Editing a nanobody against an Xre-like antitoxin domain

The binder, a nanobody, covers a mostly helical surface where nonpolar side chains lie between lysines, with a loop at one edge. That surface belongs to an antitoxin Xre-like helix-turn-helix domain-containing protein from Alteromonadaceae. All structures and outcomes here are computed, with each effect judged by comparing modelled interfaces, and nothing is measured.

Target sequence: MTRHDRTVEQPEQFDTAQVAKTSLKVFFNICDKWGLNTDEALRLMGEPSRDTFTKWKQGGATKLTQDQLARVSITLGVYKALRLLFPTTEQAHGWINKPSTHFGGKPAREYFCIGNLTNMLDLRKYLDSVIHSN

Starting nanobody: QVQLQESGGGLVQAGGSLRLSCVASGRIFDLFIWVWFRQAPGKERKFVAAILINVTDYAESVKGRFTISRDNAKNTVHLQMNSLKPEDTAVYYCHSLNLNIGEYYWGKGTQVTVSS

Modelled complex:
Amino acid sequence: MTRHDRTVEQPEQFDTAQVAKTSLKVFFNICDKWGLNTDEALRLMGEPSRDTFTKWKQGGATKLTQDQLARVSITLGVYKALRLLFPTTEQAHGWINKPSTHFGGKPAREYFCIGNLTNMLDLRKYLDSVIHSN
Amino acid sequence: QVQLQESGGGLVQAGGSLRLSCVASGRIFDLFIWVWFRQAPGKERKFVAAILINVTDYAESVKGRFTISRDNAKNTVHLQMNSLKPEDTAVYYCHSLNLNIGEYYWGKGTQVTVSS
């Protein structure tokens, strides 16, 4: 199985920049829908420099590291899980801010936005388990 | 083992419309970035449009004329191209990244020719 080899033959830098730009555009839209502040978004992305973060918001990203792509993937996965679990967009967008029994009566936002990968993955896995049990 | 296949290219008069499709064979997850690029003869490949989930982005030269959309049930992305100009003549390539596993895919391209 050689699925990996076909994608490597294209101009890598040009393709990588557009992927980064699109990924970050979605990430920032999700942050906005959840009401996250800049510090929270920085922590989710692994604490890039503020100069780098500013360039990303302006559409200037040229490449994301594997860690940064994973963080975008986890964040998008959480967002998609919530959209599947709730009948309205208002409920889906608001859930991360509401008290949660699973998180000791505190919002999942608090746990997720610590920004270490373990917490981020734990939230994603928790939501996946809720979807599966439904 | 995802493979992308474009269709819908052809010859069209200026001012006309074409609808390109790109079908992915294999399993597509929701975290799939879809991108259209185009390459005119002797020129570098250029960005046209992208979609991830419901977020879209467009090259300035095509804003208002082209619309990217996707149909998750059919593992397909579309590029609706209206008000076509001779400058839009190019081979159009479908490109994607599966964010779940970090794999990139390219289609073989479809020719669009816009005559004056």

Numbering is sequential along each chain and follows no antibody scheme. Edits are always in the binder. Each candidate is built from and compared with the reference, the best design so far, which is initially the starting nanobody.

Candidate 1. Binder Asp30, in CDR1, rests against target Lys80 and forms a salt bridge with it. What does D30S do?
Prediction: Affinity decreases, and the reference stands. The model cannot place this variant reliably. Serine lacks the charge for a salt bridge, which may matter in this starting design.

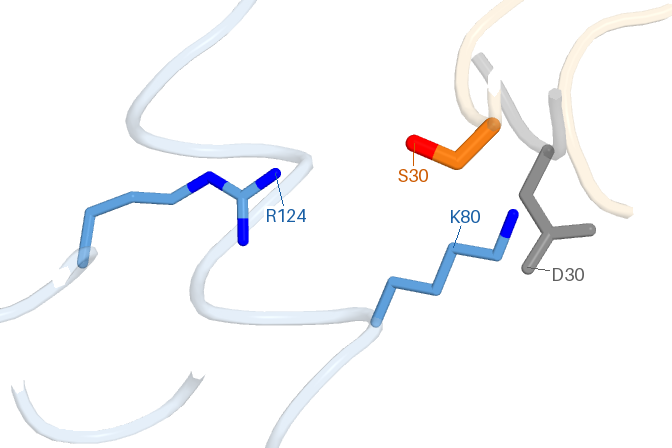
D30S near target Lys80 and Arg124, with the old side chain gray, the new one orange and target residues blue. These views use one predicted model apiece and draw its polar contacts as dashes; the discussion ignores those that don't recur across predictions.

Candidate 2. In CDR2, Leu52 contacts target Val26 and Leu76, while Val55 lies against target Lys25 and Val26. How do L52E and V55T fare together?
Prediction: The candidate is far inferior by the score and is dropped. No dependable binding geometry emerges. Both edits bring polar groups to a greasy patch, and burying glutamate is plausibly costly, though neither edit is tested alone.

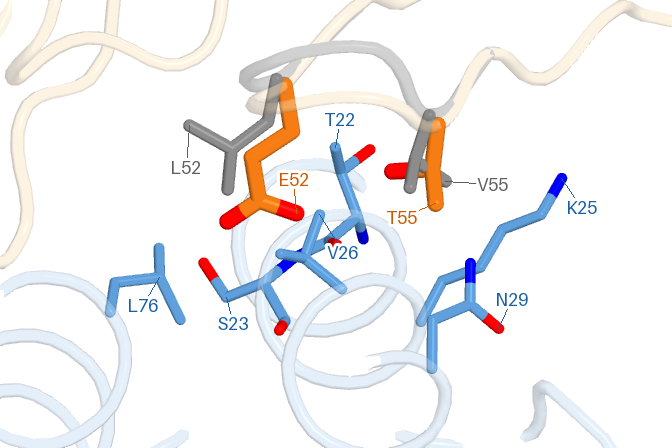
L52E and V55T laid onto the reference pose, near target Lys25, Val26 and Leu76.

Candidate 3. Asp57 in CDR2 forms a salt bridge with target Lys25, and Tyr104 in CDR3 grazes target Thr16 and Val19. What follows from D57F with Y104P?
Prediction: A weaker binder is expected, so neither edit is kept. Its placement is uncertain. Phenylalanine cannot pair with lysine's charge and proline restricts the backbone, and either could be responsible.

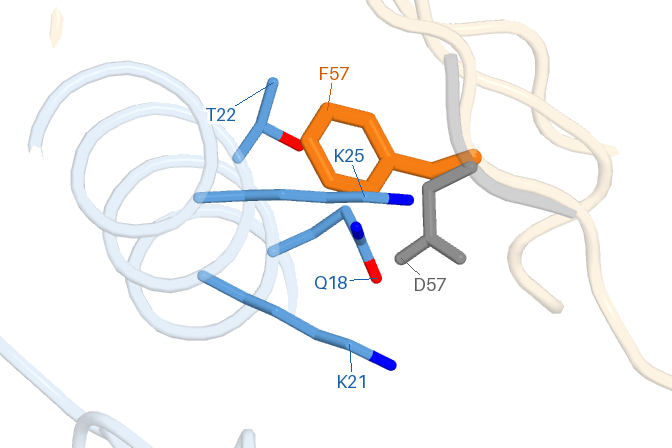
D57F laid onto the reference pose, near target Gln18, Lys21, Thr22 and Lys25.

Candidate 4. Leu31 in CDR1 leans on target Leu76, and Asn100 in CDR3 only brushes target Ser73. What is the effect of L31T with N100L?
Prediction: Affinity increases greatly, and this becomes the reference. The binder shifts, with Thr31 meeting target Ser73. Leu100 nestles against target Ala70, Ser73 and Ile74, and the backbones of binder Leu99 and Leu100 hydrogen-bond to target Gln66. Binder Trp106 loses target Asp15, and binder Thr56 its bond to target Lys25. Better nonpolar coverage by CDR3 is a likely reason, but the credit belongs to the pair.

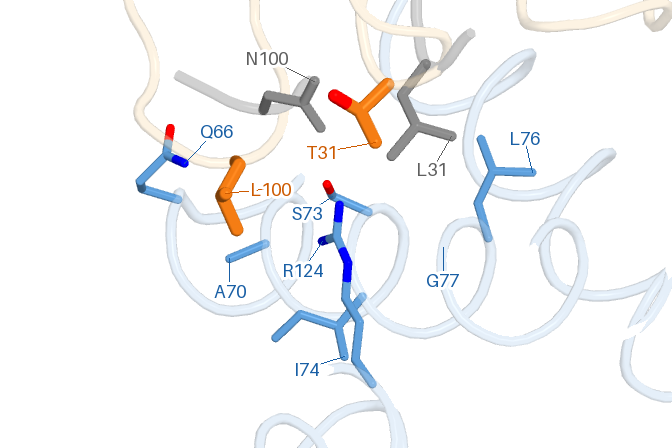
L31T and N100L near target Gln66, Ala70, Ser73, Ile74 and Leu76.

Candidate 5. Binder Thr31 now sits against target Ser73, and Val55 against target Lys25 and Val26. What happens with T31Y and V55L?
Prediction: This candidate is expected to be a much weaker binder and is discarded. The model finds no trustworthy arrangement. Both side chains grow, so crowding is possible at either site.

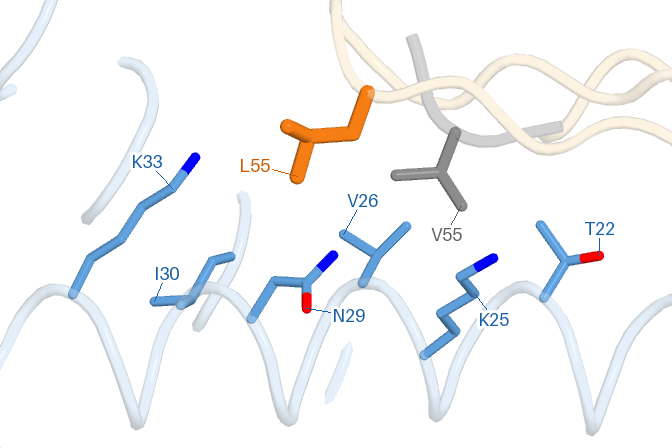
V55L near target Thr22, Lys25, Val26 and Asn29.

Candidate 6. Gly102 in CDR3 makes glancing contact with target Gln66. What does G102A change?
Prediction: Affinity decreases, and glycine stays. Alanine presses against target Gln66 and the binder moves. Binder Leu99 loses its hold on target Gln66 and Leu69, and binder Asp57 its salt bridge to target Lys21. These losses seem to outweigh the contacts regained by binder Thr56 and Trp106.

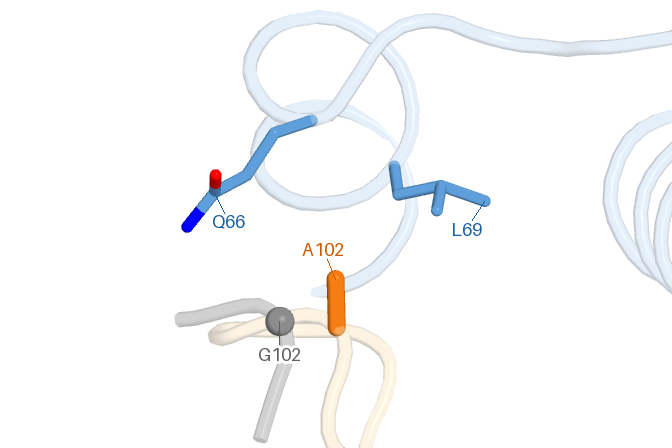
G102A near target Gln66 and Leu69.

Candidate 7. Ile33 in CDR1 fits against target Val19 and Thr22, while Glu103 in CDR3 has no regular partner. How does I33W with E103Y compare?
Prediction: It is far inferior by the score, leaving the reference unchanged. The complex is not modelled with confidence. Tryptophan may be too bulky against this helix, although an effect of Tyr103 cannot be excluded.

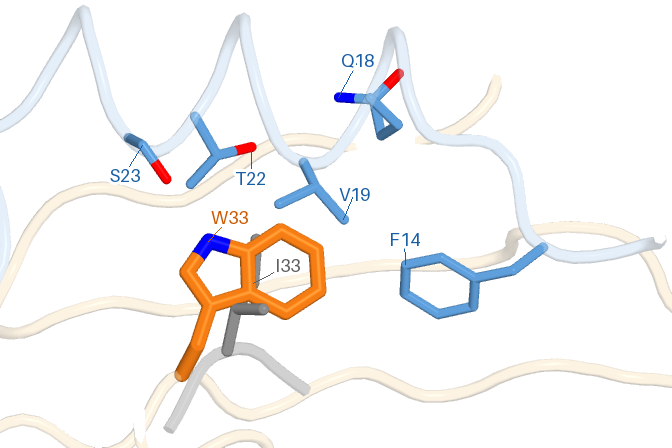
I33W near target Phe14, Gln18, Val19, Thr22 and Ser23.

Candidate 8. Binder Asp57 forms salt bridges with target Lys21 and Lys25, and Ile101 in CDR3 skims target Gln66. What comes of D57H and I101V?
Prediction: Affinity decreases sharply, and the edits are set aside. No reliable placement is found. Removing the acid between the lysines seems a likelier cause than trimming a peripheral isoleucine, but the two are not separated.

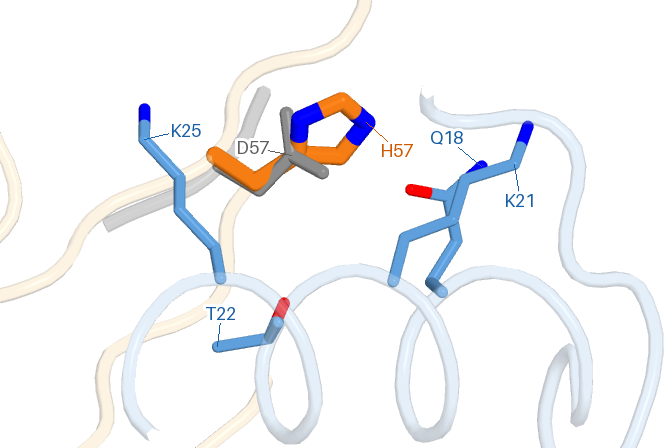
D57H near target Gln18, Lys21, Thr22 and Lys25.

Candidate 9. Ile53 in CDR2 touches target Val26, Leu76 and Lys80. What does I53D do there?
Prediction: A stronger binder is expected, and it becomes the reference. Asp53 keeps contact with target Leu76 and forms a salt bridge with target Lys80. At this border between nonpolar and basic surface, the charge pair apparently outweighs losing contact with target Val26, as well as that between binder Leu100 and target Ser73.

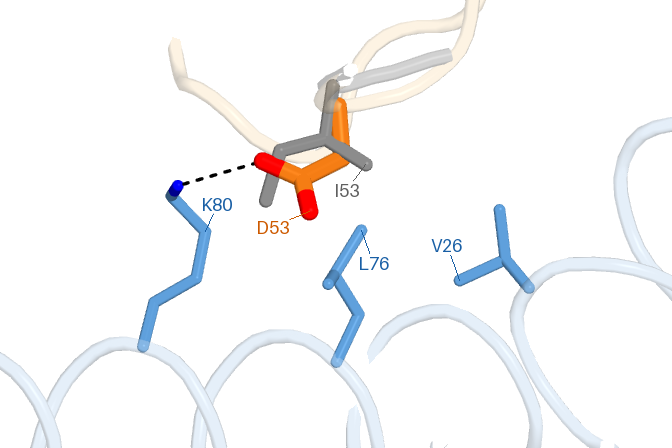
I53D near target Val26, Leu76 and Lys80.

Candidate 10. Binder Asp30 still touches target Lys80 and pairs with its charge. How does D30S fare in this reference?
Prediction: Affinity is essentially unchanged, and the edit is not adopted. Ser30 only grazes target Leu76 and Lys80. Binder Asp53 now offers that lysine another acid, which may explain why the edit costs less than in candidate 1.

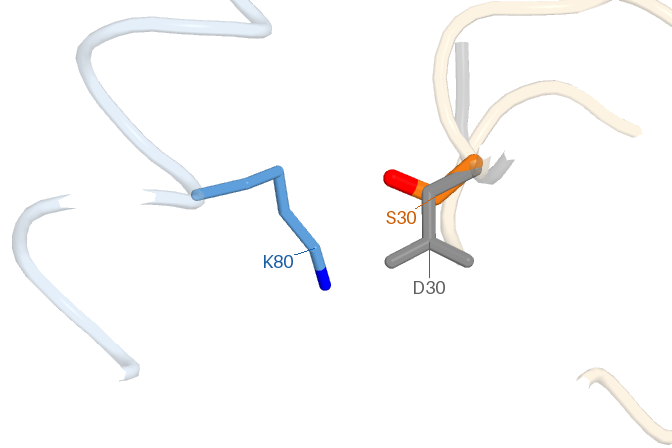
D30S near target Lys80.

Candidate 11. Binder Asp30 and Asp53 both pair with target Lys80, Asp53 also touches target Leu76, and Asp57 pairs with target Lys25. What results from D30S, D53Y and D57E?
Prediction: The candidate is about level by the score, so the reference stays. Ser30 hydrogen-bonds to target Lys80, Tyr53 lies across target Leu76, Tyr79 and Lys80, and Glu57 pairs with target Lys21 and Lys25. These gains may offset removing both acids from beside Lys80.

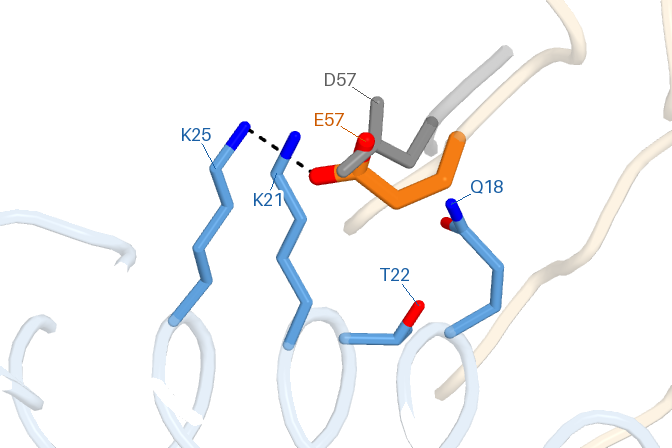
D57E near target Gln18, Lys21, Thr22 and Lys25.

Candidate 12. Binder Leu52 covers target Ser23, Val26 and Leu76, and Asp57 pairs with target Lys25. Binder Leu100 contacts target Ala70 and Ile74, its backbone bonding to target Gln66. What do L52F, D57N and L100I do?
Prediction: Affinity decreases greatly, and none is retained. Phe52 additionally reaches target Thr22 and Val72, but Asn57 trades the salt bridge for a hydrogen bond to target Gln18. Ile100 makes only faint contacts and loses the backbone bond. The broader aromatic contact apparently cannot compensate.

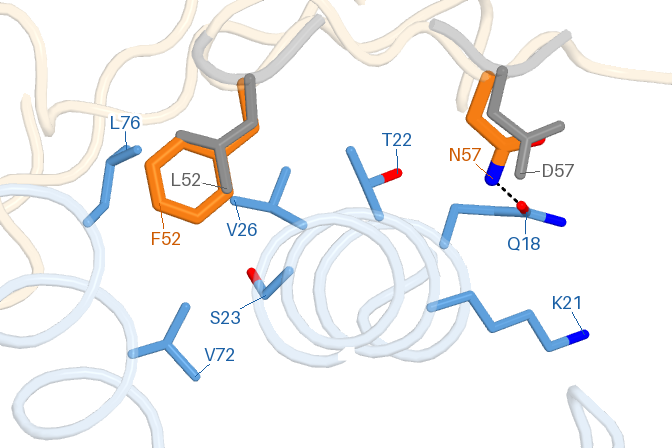
L52F and D57N near target Gln18, Thr22, Lys25, Val26, Val72 and Leu76.

Candidate 13. Phe29 in CDR1 has no lasting target contact, and binder Gly102 brushes target Gln66. What happens with F29D and G102A?
Prediction: Binding is expected to be about as strong, and the reference holds. Asp29 stays clear of the target, while Ala102 meets target Gln66. The binder shifts and its Leu99 and Leu100 lose their bonds to Gln66. New contacts may balance this, from binder Phe47 to target Phe14 and from binder Asp57 to target Thr22.

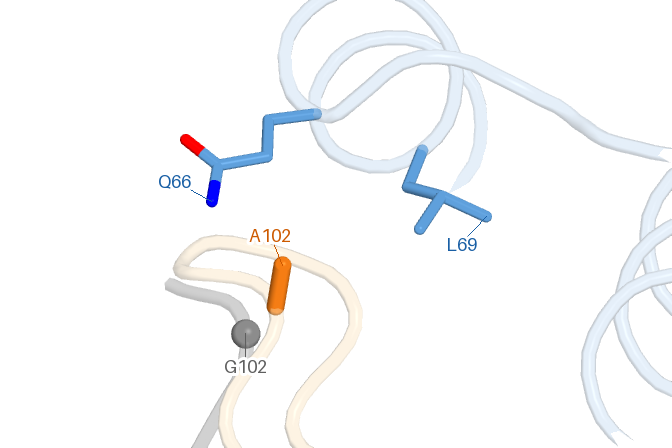
G102A near target Gln66 and Leu69.

Candidate 14. In CDR3, Leu97 grazes target Val19, Leu100 engages target Gln66, Ala70 and Ile74, and Ile101 skims target Gln66. How do L97F, L100R and I101P fare?
Prediction: The candidate is far inferior by the score and is dropped. Phe97 settles against target Val19, but Arg100 merely brushes target Ser73, and binder Leu99 and Arg100 both lack the backbone bonds to target Gln66. Arginine probably suits the nonpolar site poorly, and proline may also distort the loop.

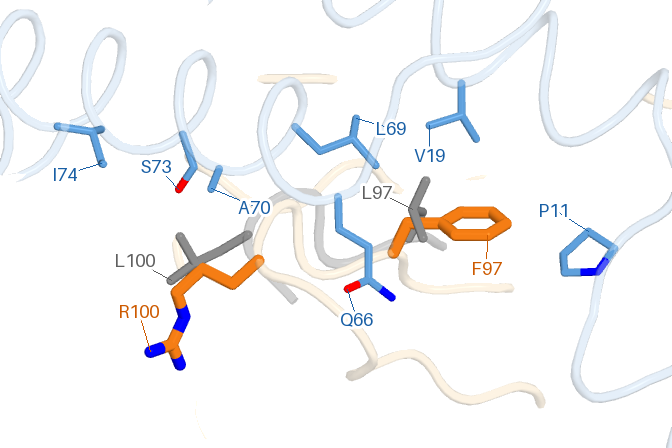
L100R and L97F near target Val19, Gln66, Ala70, Ser73 and Ile74.

Candidate 15. Binder Ile101 and Gly102 lightly touch target Gln66, as Tyr104 does target Gln10 and Glu12. What is the effect of I101T, G102S and Y104Q?
Prediction: Affinity hardly moves, so the reference remains. Ser102 hydrogen-bonds to target Gln66, Gln104 rests on target Pro11, and Thr101 stays peripheral. New bonds at an exposed edge may gain little over bonds to water.

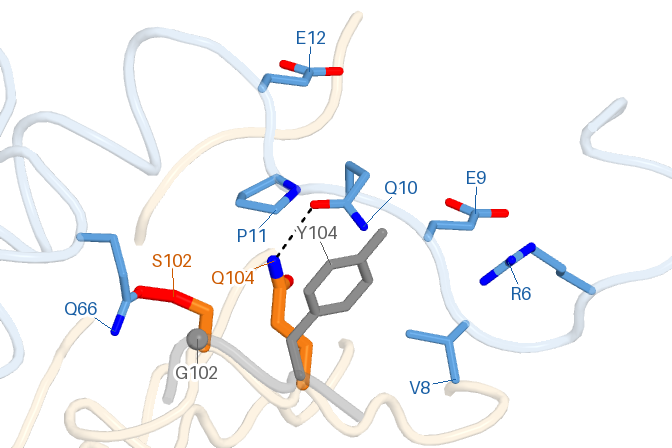
Y104Q and G102S near target Gln10, Pro11, Glu12 and Gln66.

Candidate 16. Asn98 in CDR3 has no consistent partner, while binder Gly102 grazes target Gln66 and Tyr104 grazes target Gln10 and Glu12. What about N98E with G102S and Y104Q?
Prediction: A weaker binder is expected, and it is not kept. Ser102 again bonds to target Gln66, but Glu98 and Gln104 make only slight contacts. Binder Leu99 loses a backbone bond with target Ala70, and framework Arg45 leaves target Pro11. Comparison with candidate 15 casts suspicion on N98E, though I101T is also absent here.

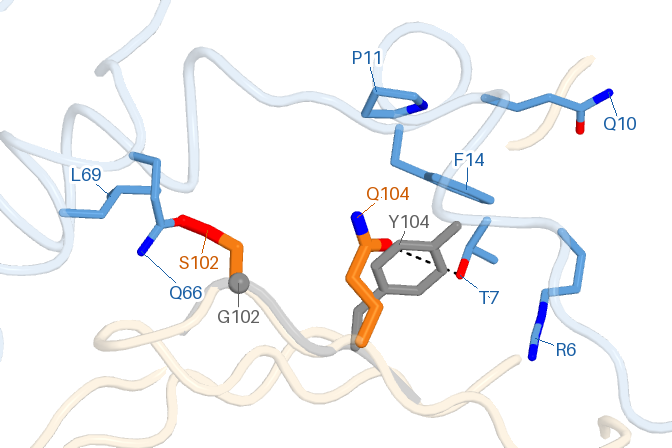
Y104Q and G102S near target Thr7, Pro11, Phe14 and Gln66.

Candidate 17. Binder Phe29 and Phe32, in CDR1, make no stable target contact, and Tyr104 skims target Gln10 and Glu12. What do F29D, F32S and Y104H do?
Prediction: Affinity increases, making this the reference. His104 lies against target Phe14, Asp29 brushes target Ser73, and Ser32 has no partner. Binder Thr31 gains a hydrogen bond to target Ser73 and binder Asp57 one to target Thr22, while binder Arg45 leaves target Pro11. Ring contact and a better-seated CDR1 may both help, but no edit is isolated.

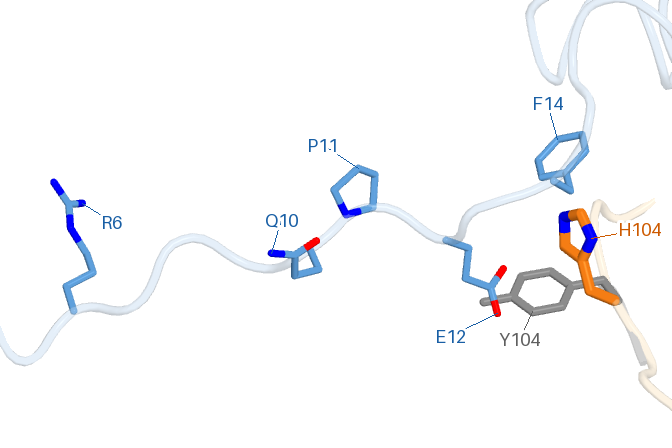
Y104H near target Gln10, Pro11, Glu12 and Phe14.

The best design is candidate 17, which carries F29D, L31T, F32S, I53D, N100L and Y104H. It has a confidently modelled interface and is expected to be a much stronger binder than the start.

Final nanobody: QVQLQESGGGLVQAGGSLRLSCVASGRIDDTSIWVWFRQAPGKERKFVAAILDNVTDYAESVKGRFTISRDNAKNTVHLQMNSLKPEDTAVYYCHSLNLLIGEHYWGKGTQVTVSS

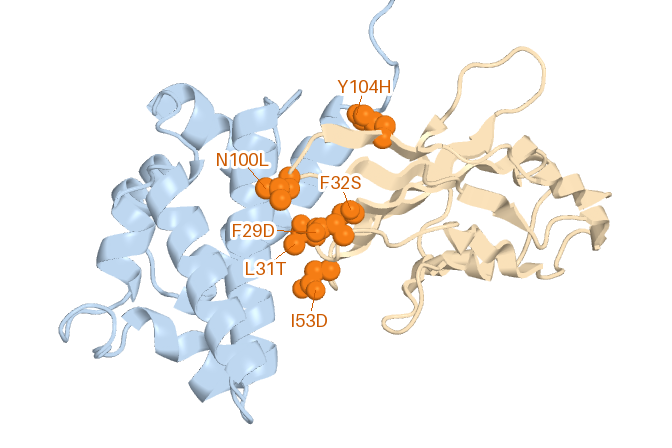
The final complex, with the target pale blue, the binder pale orange and side chains that differ from the start as orange spheres.

The predictions favor modestly sized nonpolar side chains at the centre: binder Ile33 against target Val19 and Thr22, and binder Leu52 and Val55 around target Val26. In CDR3 they favor Leu99 and Leu100 over target Leu69, Ala70 and Ile74, with backbone hydrogen bonds to target Gln66. Binder Thr31 offers a small polar partner to target Ser73, and the rings of binder His95, His104 and Trp106 gather around target Phe14.

At the basic edges, the predictions favor aspartate or glutamate at binder position 57, facing target Lys25, and aspartate at 53, facing target Lys80 and Arg83. With Asp53 present, the charge at binder position 30 appears dispensable.

They disfavor removing the acid at binder position 57, placing charge at 52 or 100, and adding bulky rings at 31 or 33. These warnings come from combined edits, so each is an inference.